# Side-chain recognition between a minibinder and the mini-circle protein

A tryptophan, set in a helix one turn beyond another, was the most distinctive residue of the site examined on the mini-circle protein of Actinomycetes. The site also included charged side chains and several proline-bearing loops.

Target sequence: MYALPEKTTGPERELLEAMLDRGRLALVENARGLSEADARRRLVPSLTTPIALVKHAAVAERRWFQWLIAGLDEAEIDGPSTPGDPSFVVTEEETVDDVIAEYERTSARSREIAAGFSLDDRWTHPVVGEVTLRFVYLFLIEELARHTGHGDILREQLTAR

Starting binder, 74 residues: MPRWLRDFIERFSEIMNSDLSDEEKFDRLVALLLEYDEYLSSREGINAAIEAIAEHLGMSEEDAKRLLDALMFH

In silico complex, binder last:
Amino acid sequence: MYALPEKTTGPERELLEAMLDRGRLALVENARGLSEADARRRLVPSLTTPIALVKHAAVAERRWFQWLIAGLDEAEIDGPSTPGDPSFVVTEEETVDDVIAEYERTSARSREIAAGFSLDDRWTHPVVGEVTLRFVYLFLIEELARHTGHGDILREQLTAR
Amino acid sequence: MPRWLRDFIERFSEIMNSDLSDEEKFDRLVALLLEYDEYLSSREGINAAIEAIAEHLGMSEEDAKRLLDALMFH
């Protein structure tokens, strides 16, 4: 289900934040309420499951906001931050509710970090090159929209609509 | 060159220079990055890998970065 963001007018910063928050919520809702077995059910050859998508989003946010923007070393980051396939790994001990709560905590930390900067502030990512906070918002909005789409299809199959 | 980096670049080069299809090379390189994620997740490690890929495979650092971007953010 695609919902409109909280804001559709106003300063650019507020619109970007509203779009990112909408993406965060939509992704979480794809996993919320699924049984532990369904949340992990392998319906495709990739590692893509509803719970893995939420965990991946938390890793992506730690990587962009904590590692790159805040400049934290991996020992200082408050959870997994390795990109790529490792970001989709969910242990048997991590419940759906745990992964959702962790992502909500990570999102709150992202907002705290972002509040200290302007949209045009720059960082040098060793692989991507120079990026602005504006770019990071746009990239994450796009990434969450893509993965929410993946999660929509998975959830449809799991709930036998 | 640290031992981890020597081993990494040797395996990276072997995959790149193989007769495998591009899809198979991509999958193998993604798996290789996973094996070295401890090193590649640090700034020092990823910068060293970029330089080693560029030097050992004869590509620009820009091209090495593009390749790693594709492997890491697929």

All complexes were computed models, and all binding outcomes were predictions drawn from them, not measurements. Each design was made from, and compared with, the best one so far, called the template. The starting binder, which could not be placed on the target with confidence, was the first template.

Design 1. L57V shortened a leucine in binder helix 3 whose partners, if any, were unknown. The variant was predicted to bind about as well as the template, which was kept. V57 made no consistent contact with the target, which may explain why the smaller side chain mattered little.

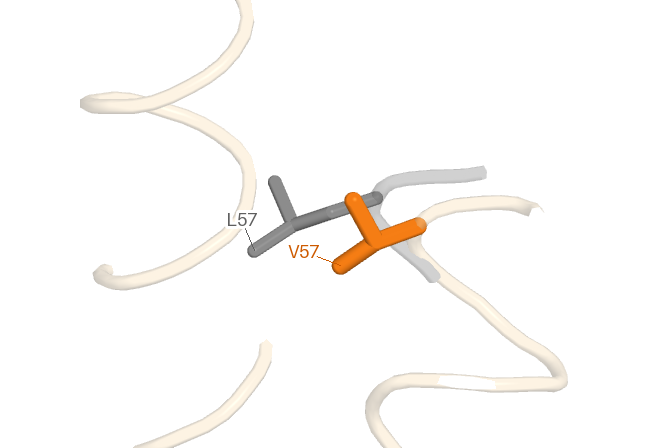
The L57V site, with no target residue near enough to draw; close-ups show the old side chain in gray, the new one in orange and target residues in blue. These views use one predicted model apiece and draw its polar contacts as dashes; the description keeps to bonds found in a majority of the models.

Design 2. R43F exchanged an arginine in binder helix 3, also without assignable contacts, for an aromatic ring. Set against the template, the variant was inferior in predicted binding and was dropped. Its placement remained uncertain, so no particular interaction could be blamed.

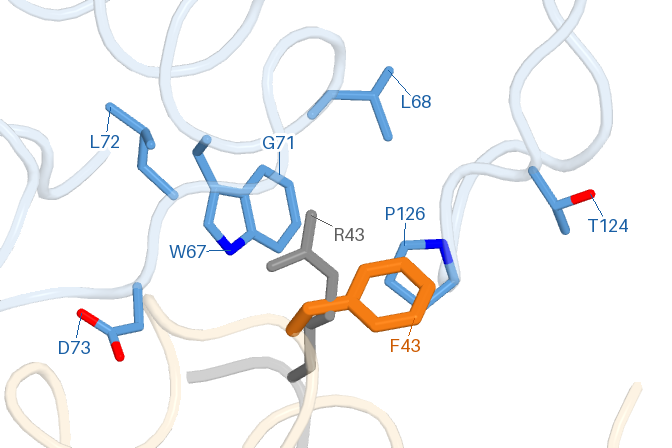
R43F, with target residues including W67, L68, L72 and P126.

Design 3. L40I moved the branch point of a side chain in binder helix 2 that had no established partner. Modeling suggested that the binder roughly retained its affinity, and the template stood. I40 only grazed target R63, so this conservative exchange probably lay at the margin of the interface.

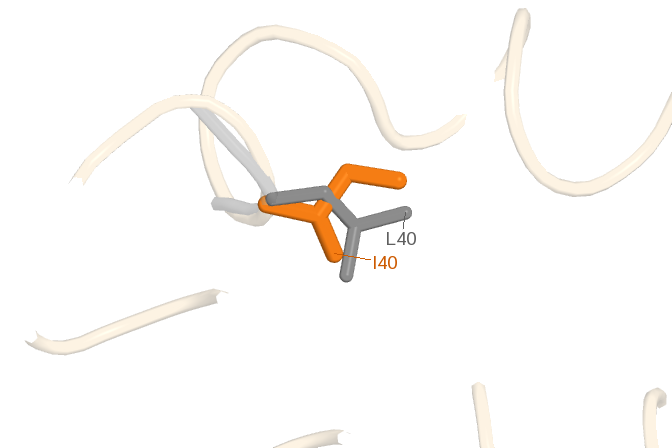
The L40I site, with no target residue close enough to be shown.

Design 4. N47W put a bulky indole in place of a small amide in binder helix 3, whose contacts were undefined. The substitution seemed to hurt predicted binding and was not kept. The binder still had no dependable position on the target, leaving the loss unexplained.

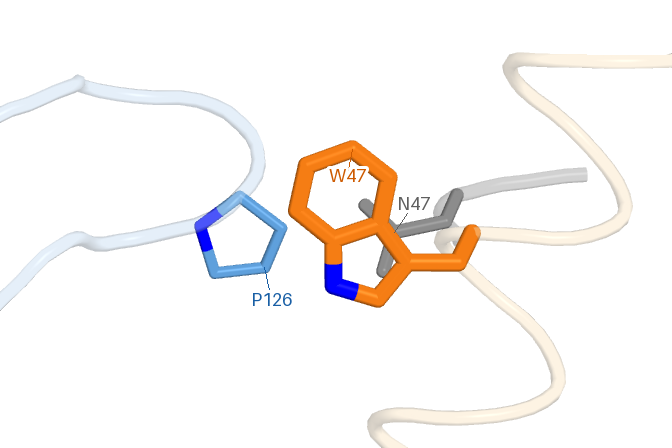
N47W, shown with target P126.

Design 5. S41Q/L68T lengthened a polar residue in binder helix 2 and made a hydrophobic one in helix 4 smaller and more polar. Neither original residue had known partners. The variant was predicted to bind worse and was set aside. Its model gave no trustworthy contacts, and the effects of the two substitutions could not be separated.

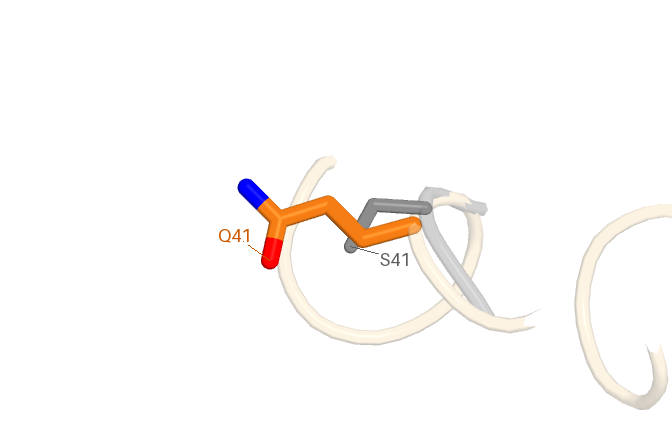
S41Q, with the old binder laid onto the new pose and no target residue near enough to draw.

Design 6. D69A trimmed an aspartate in binder helix 4, again without defined contacts, to a methyl side chain. Compared with the template, the variant was far superior in predicted binding and took its place. The binder now had a defined position, with A69 resting against V127 in a target loop. A carboxylate is costly to strip of water beside a valine, whereas a methyl group sits there readily, so relief of that penalty was a likely cause.

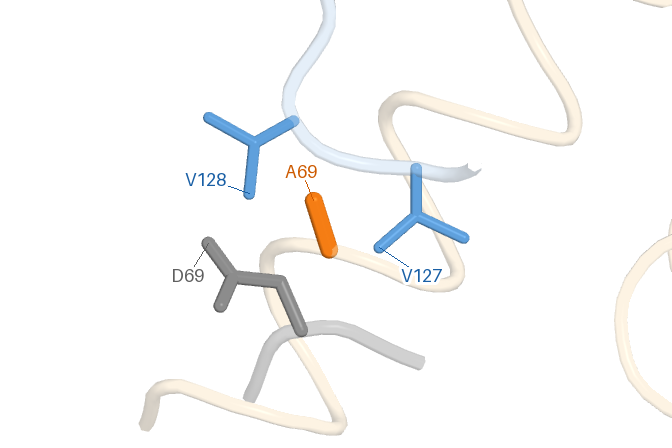
D69A, shown with target V127 and V128.

Design 7. L34P/R43K altered binder helices 2 and 3. L34 had lain against target D85, while R43 had packed against target W67 and hydrogen-bonded to its backbone. Modeling suggested a loss of affinity, and the pair was dropped. P34 scarcely reached D85, K43 kept the packing without the hydrogen bond, and binder F73 lost contact with target W64. Proline may have disturbed its helix, and lysine may have been a poor stand-in for arginine, but neither effect was isolated.

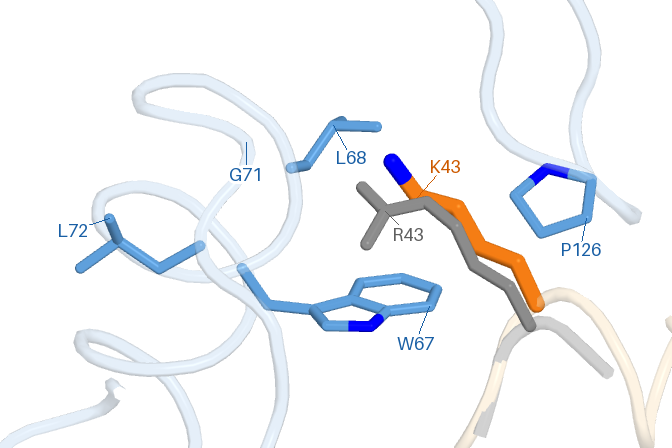
R43K, with target W67, L68, G71, L72 and P126.

Design 8. L34H/R43I replaced the same binder residues, the leucine beside target D85 and the arginine bonded to target W67. The pair appeared to hurt predicted binding severely and was discarded. The binder could no longer be placed reliably. An isoleucine side chain cannot donate the arginine's hydrogen bond, which offered a plausible reason, although the histidine might have contributed.

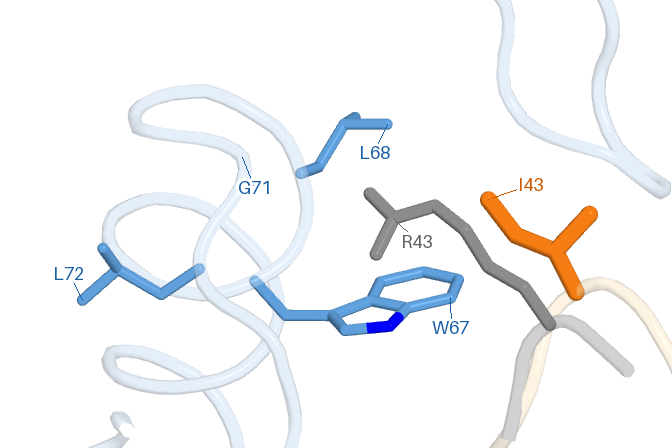
R43I, with target W67, L68, G71 and L72.

Design 9. L34N changed only the binder leucine that touched target D85. The variant was predicted to bind better and became the template, now carrying L34N/D69A. N34 packed against D85 as the leucine had, so the contacts alone did not explain the gain. A small polar amide may simply have been a better neighbor for a carboxylate.

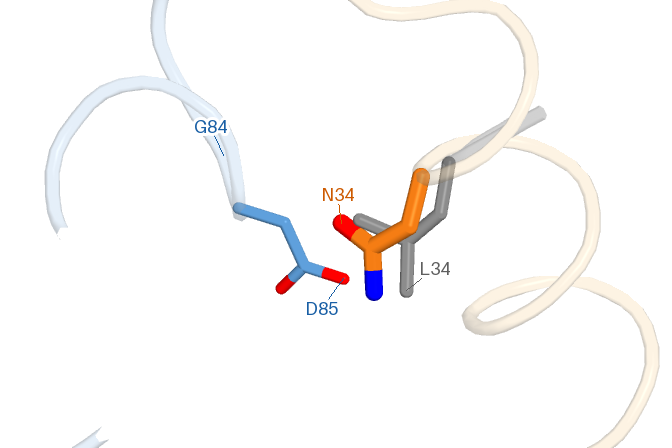
L34N, shown with target G84 and D85.

Design 10. D37R/L68F reversed the charge of a binder helix 2 residue that touched target P86 and enlarged a helix 4 residue that touched target V127. Predicted binding was inferior to that of the template, which was retained. R37 spread across target P83, G84 and P86, and F68 stayed on V127. Binder I46 and F73 also reached V127, but A69 left it, while F73 lost target W64 and binder S41 lost target T82. The larger ring may have rearranged the packing around the valine, though the arginine could equally have been responsible.

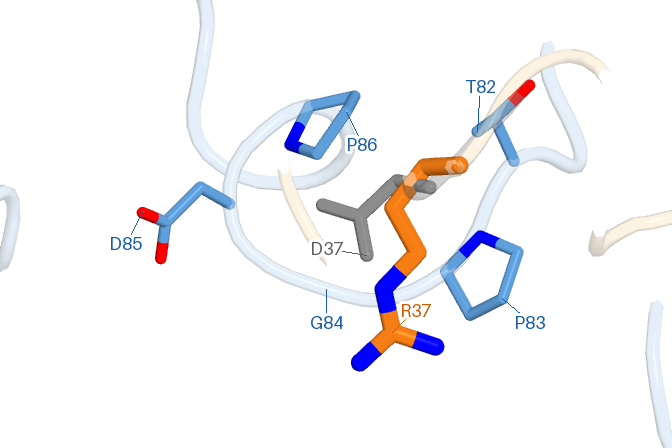
D37R, with the target segment from T82 to P86.

Design 11. R43E reversed the charge of the binder arginine that lay against target W67 and bonded to its backbone. Modeling suggested a large loss of affinity, and the substitution was rejected. E43 touched target P126 instead of W67, and binder S41 parted from target T82. A carboxylate cannot donate a hydrogen bond to a backbone carbonyl, and it may also have been repelled by acidic target residues such as E74. Made alone, this substitution gave direct support for the importance of R43.

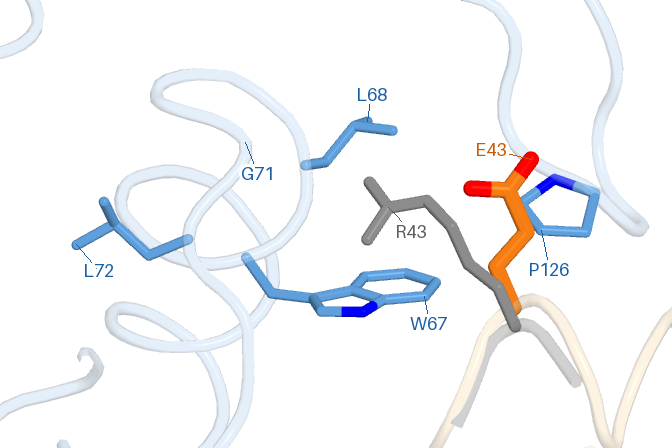
R43E, with target W67, L68, G71, L72 and P126.

Design 12. R43T/I46M changed neighboring turns of binder helix 3, where R43 had engaged target W67 and I46 had touched both W67 and P126. The combination seemed to weaken predicted binding and was not carried forward. T43 touched only P126, M46 extended over target W67, H125, P126 and V127, and binder S41 again lost target T82. The methionine's wider reach apparently did not make up for the missing arginine, although its own effect was not tested separately.

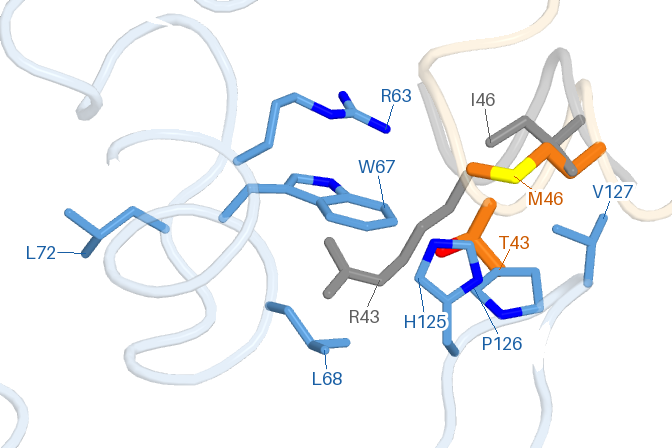
R43T/I46M, with target residues including W67, H125, P126 and V127.

Design 13. N34H/D37I replaced the binder helix 2 residues that touched target D85 and P86, respectively. The variant was predicted to bind better and became the template. H34 had no persistent partner, whereas I37 lay against target T82, P83 and P86. Binder E38 gained packing and a hydrogen bond with T82, and binder S42 met target E74, while S41 lost T82 and I46 lost target W67. A branched hydrocarbon suits the nonpolar rings of prolines, making I37 a plausible but unproven source of the gain.

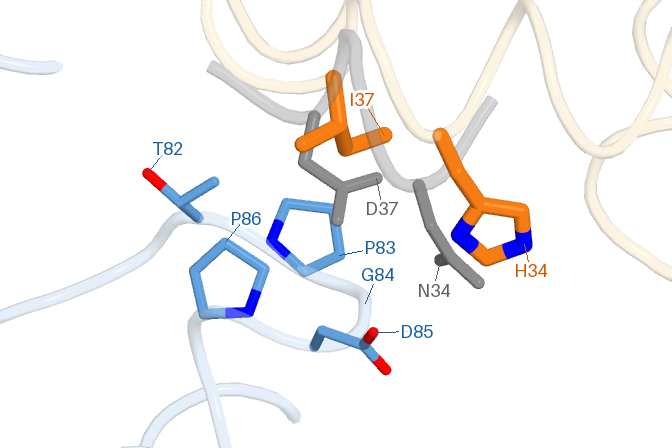
N34H/D37I, with target T82, P83, G84, D85 and P86.

Design 14. S41K/S42R placed positive charges at the end of binder helix 2 and in the following loop. S41 had touched target P83 and bonded through its own backbone to target R63, and S42 had touched target E74. In predicted binding the variant was essentially indistinguishable from the template, which stayed. K41 kept the backbone bond, packed against E74 and target T82, and hydrogen-bonded to T82, but R42 only brushed E74. Binder I37 lost target P86 and binder E38 lost its hold on T82, so gains and losses may have canceled.

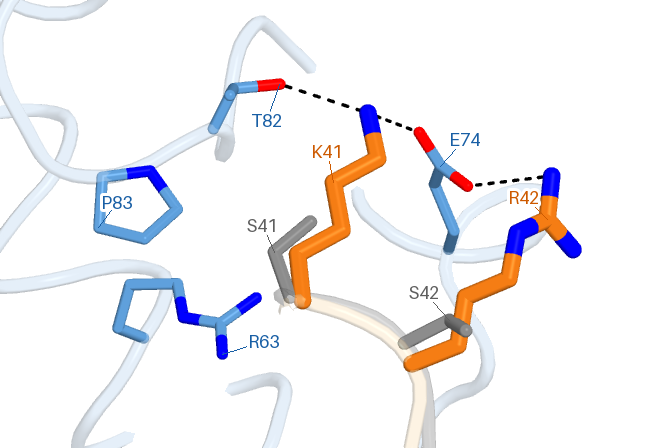
S41K/S42R, with target R63, E74, T82 and P83.

Design 15. R43F/F73L altered binder helix 3 and the C-terminal tail. R43 had packed against target W67, bonded to the backbones of W67 and L72, and used its own backbone to bond to target E74. F73 had rested on target H125 and V128. Modeling suggested a steep fall in affinity, and the pair was dropped. No reliable arrangement of the complex remained. The result agreed with the other replacements of R43, though removal of the ring at position 73 may have added to it.

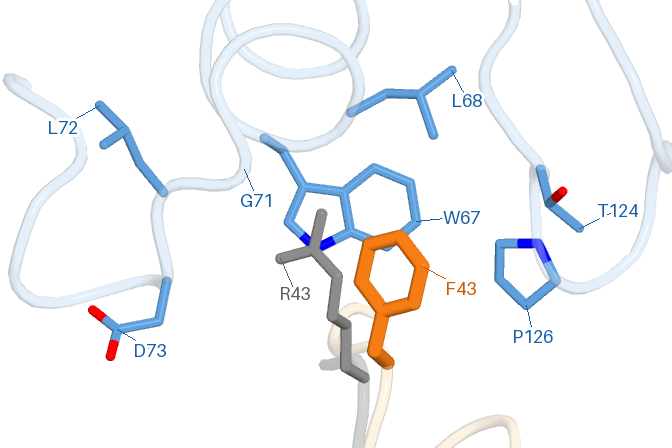
R43F, shown with target W67, L72, P126 and neighboring residues.

Design 16. H34N/S41Q introduced two amides into binder helix 2. H34 had lacked a steady partner, while S41 had touched target P83 and bonded through its backbone to target R63. The pair seemed to help predicted binding and entered the template. N34 packed against target D85 and hydrogen-bonded to its side chain and backbone. Q41 kept the serine's contacts, added packing against target E74 and T82, and hydrogen-bonded to T82. Together these probably outweighed the loss of the contacts made by binder E38 and S42. S41Q had also been part of the unfavorable design 5, but in another template and with another companion.

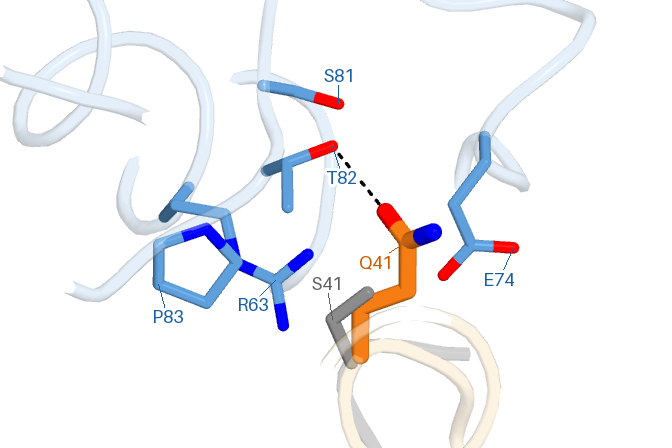
S41Q, with target R63, E74, S81, T82 and P83.

Design 17. Q41L removed the amide of the binder glutamine that bonded to target T82 and lay against E74, T82 and P83. The variant was predicted to bind worse, and the glutamine was kept. L41 still touched E74 and T82, and its backbone bonded to target R63 and W67, but the T82 hydrogen bond and the P83 contact were gone. Binder R43 shifted its hydrogen bond from the backbone of W67 to that of target T124, and the backbone of binder S42 bonded to E74. The polar tip probably mattered both for pairing with T82 and for keeping the nearby arginine in place.

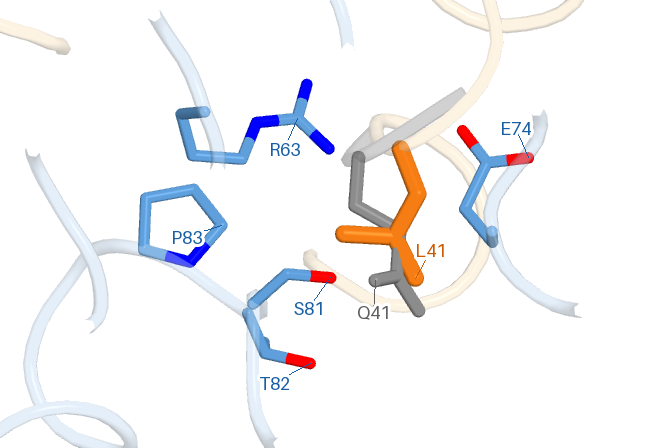
Q41L, with target R63, E74, S81, T82 and P83.

Design 16 ranked best overall. It differed from the start by L34N/D37I/S41Q/D69A, was predicted to bind far better, and had a confidently modeled interface.

Final sequence: MPRWLRDFIERFSEIMNSDLSDEEKFDRLVALLNEYIEYLQSREGINAAIEAIAEHLGMSEEDAKRLLAALMFH

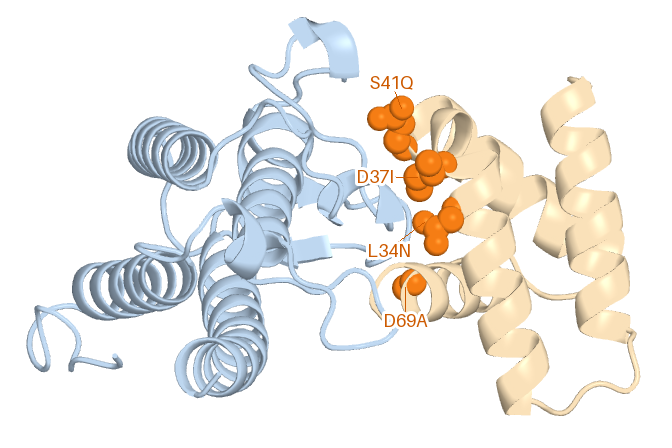
The whole final complex, with the target in pale blue, the binder in pale orange and the side chains that differ from the start as orange spheres.

The predictions favored a binder that engaged three neighboring patches of this target. At target W67 they favored arginine at binder position 43, which could both lie against the tryptophan and donate a hydrogen bond to its backbone, with binder I46 alongside touching W67 and P126. Every design that replaced R43 ranked lower, even with lysine, although most carried a second substitution.

Along target T82 to P86, the favored face of binder helix 2 mixed polar and nonpolar side chains: asparagine at 34 for D85, isoleucine at 37 for the prolines, and glutamine at 41 for T82. Leucine was less favorable than the amide at both 34 and 41, and proline at 34 and arginine at 37 appeared only in lower-ranked pairs.

Around target V127, the predictions favored nonpolar packing, with alanine rather than aspartate at binder position 69 and further contacts from K65, L68 and M72. Nearby, the ring of binder F73 met target W64, H125, V128 and F139, and pairs that altered L68 or F73 ranked lower. The features most clearly disfavored by the models were a carboxylate at binder position 69 and the loss of the arginine facing W67.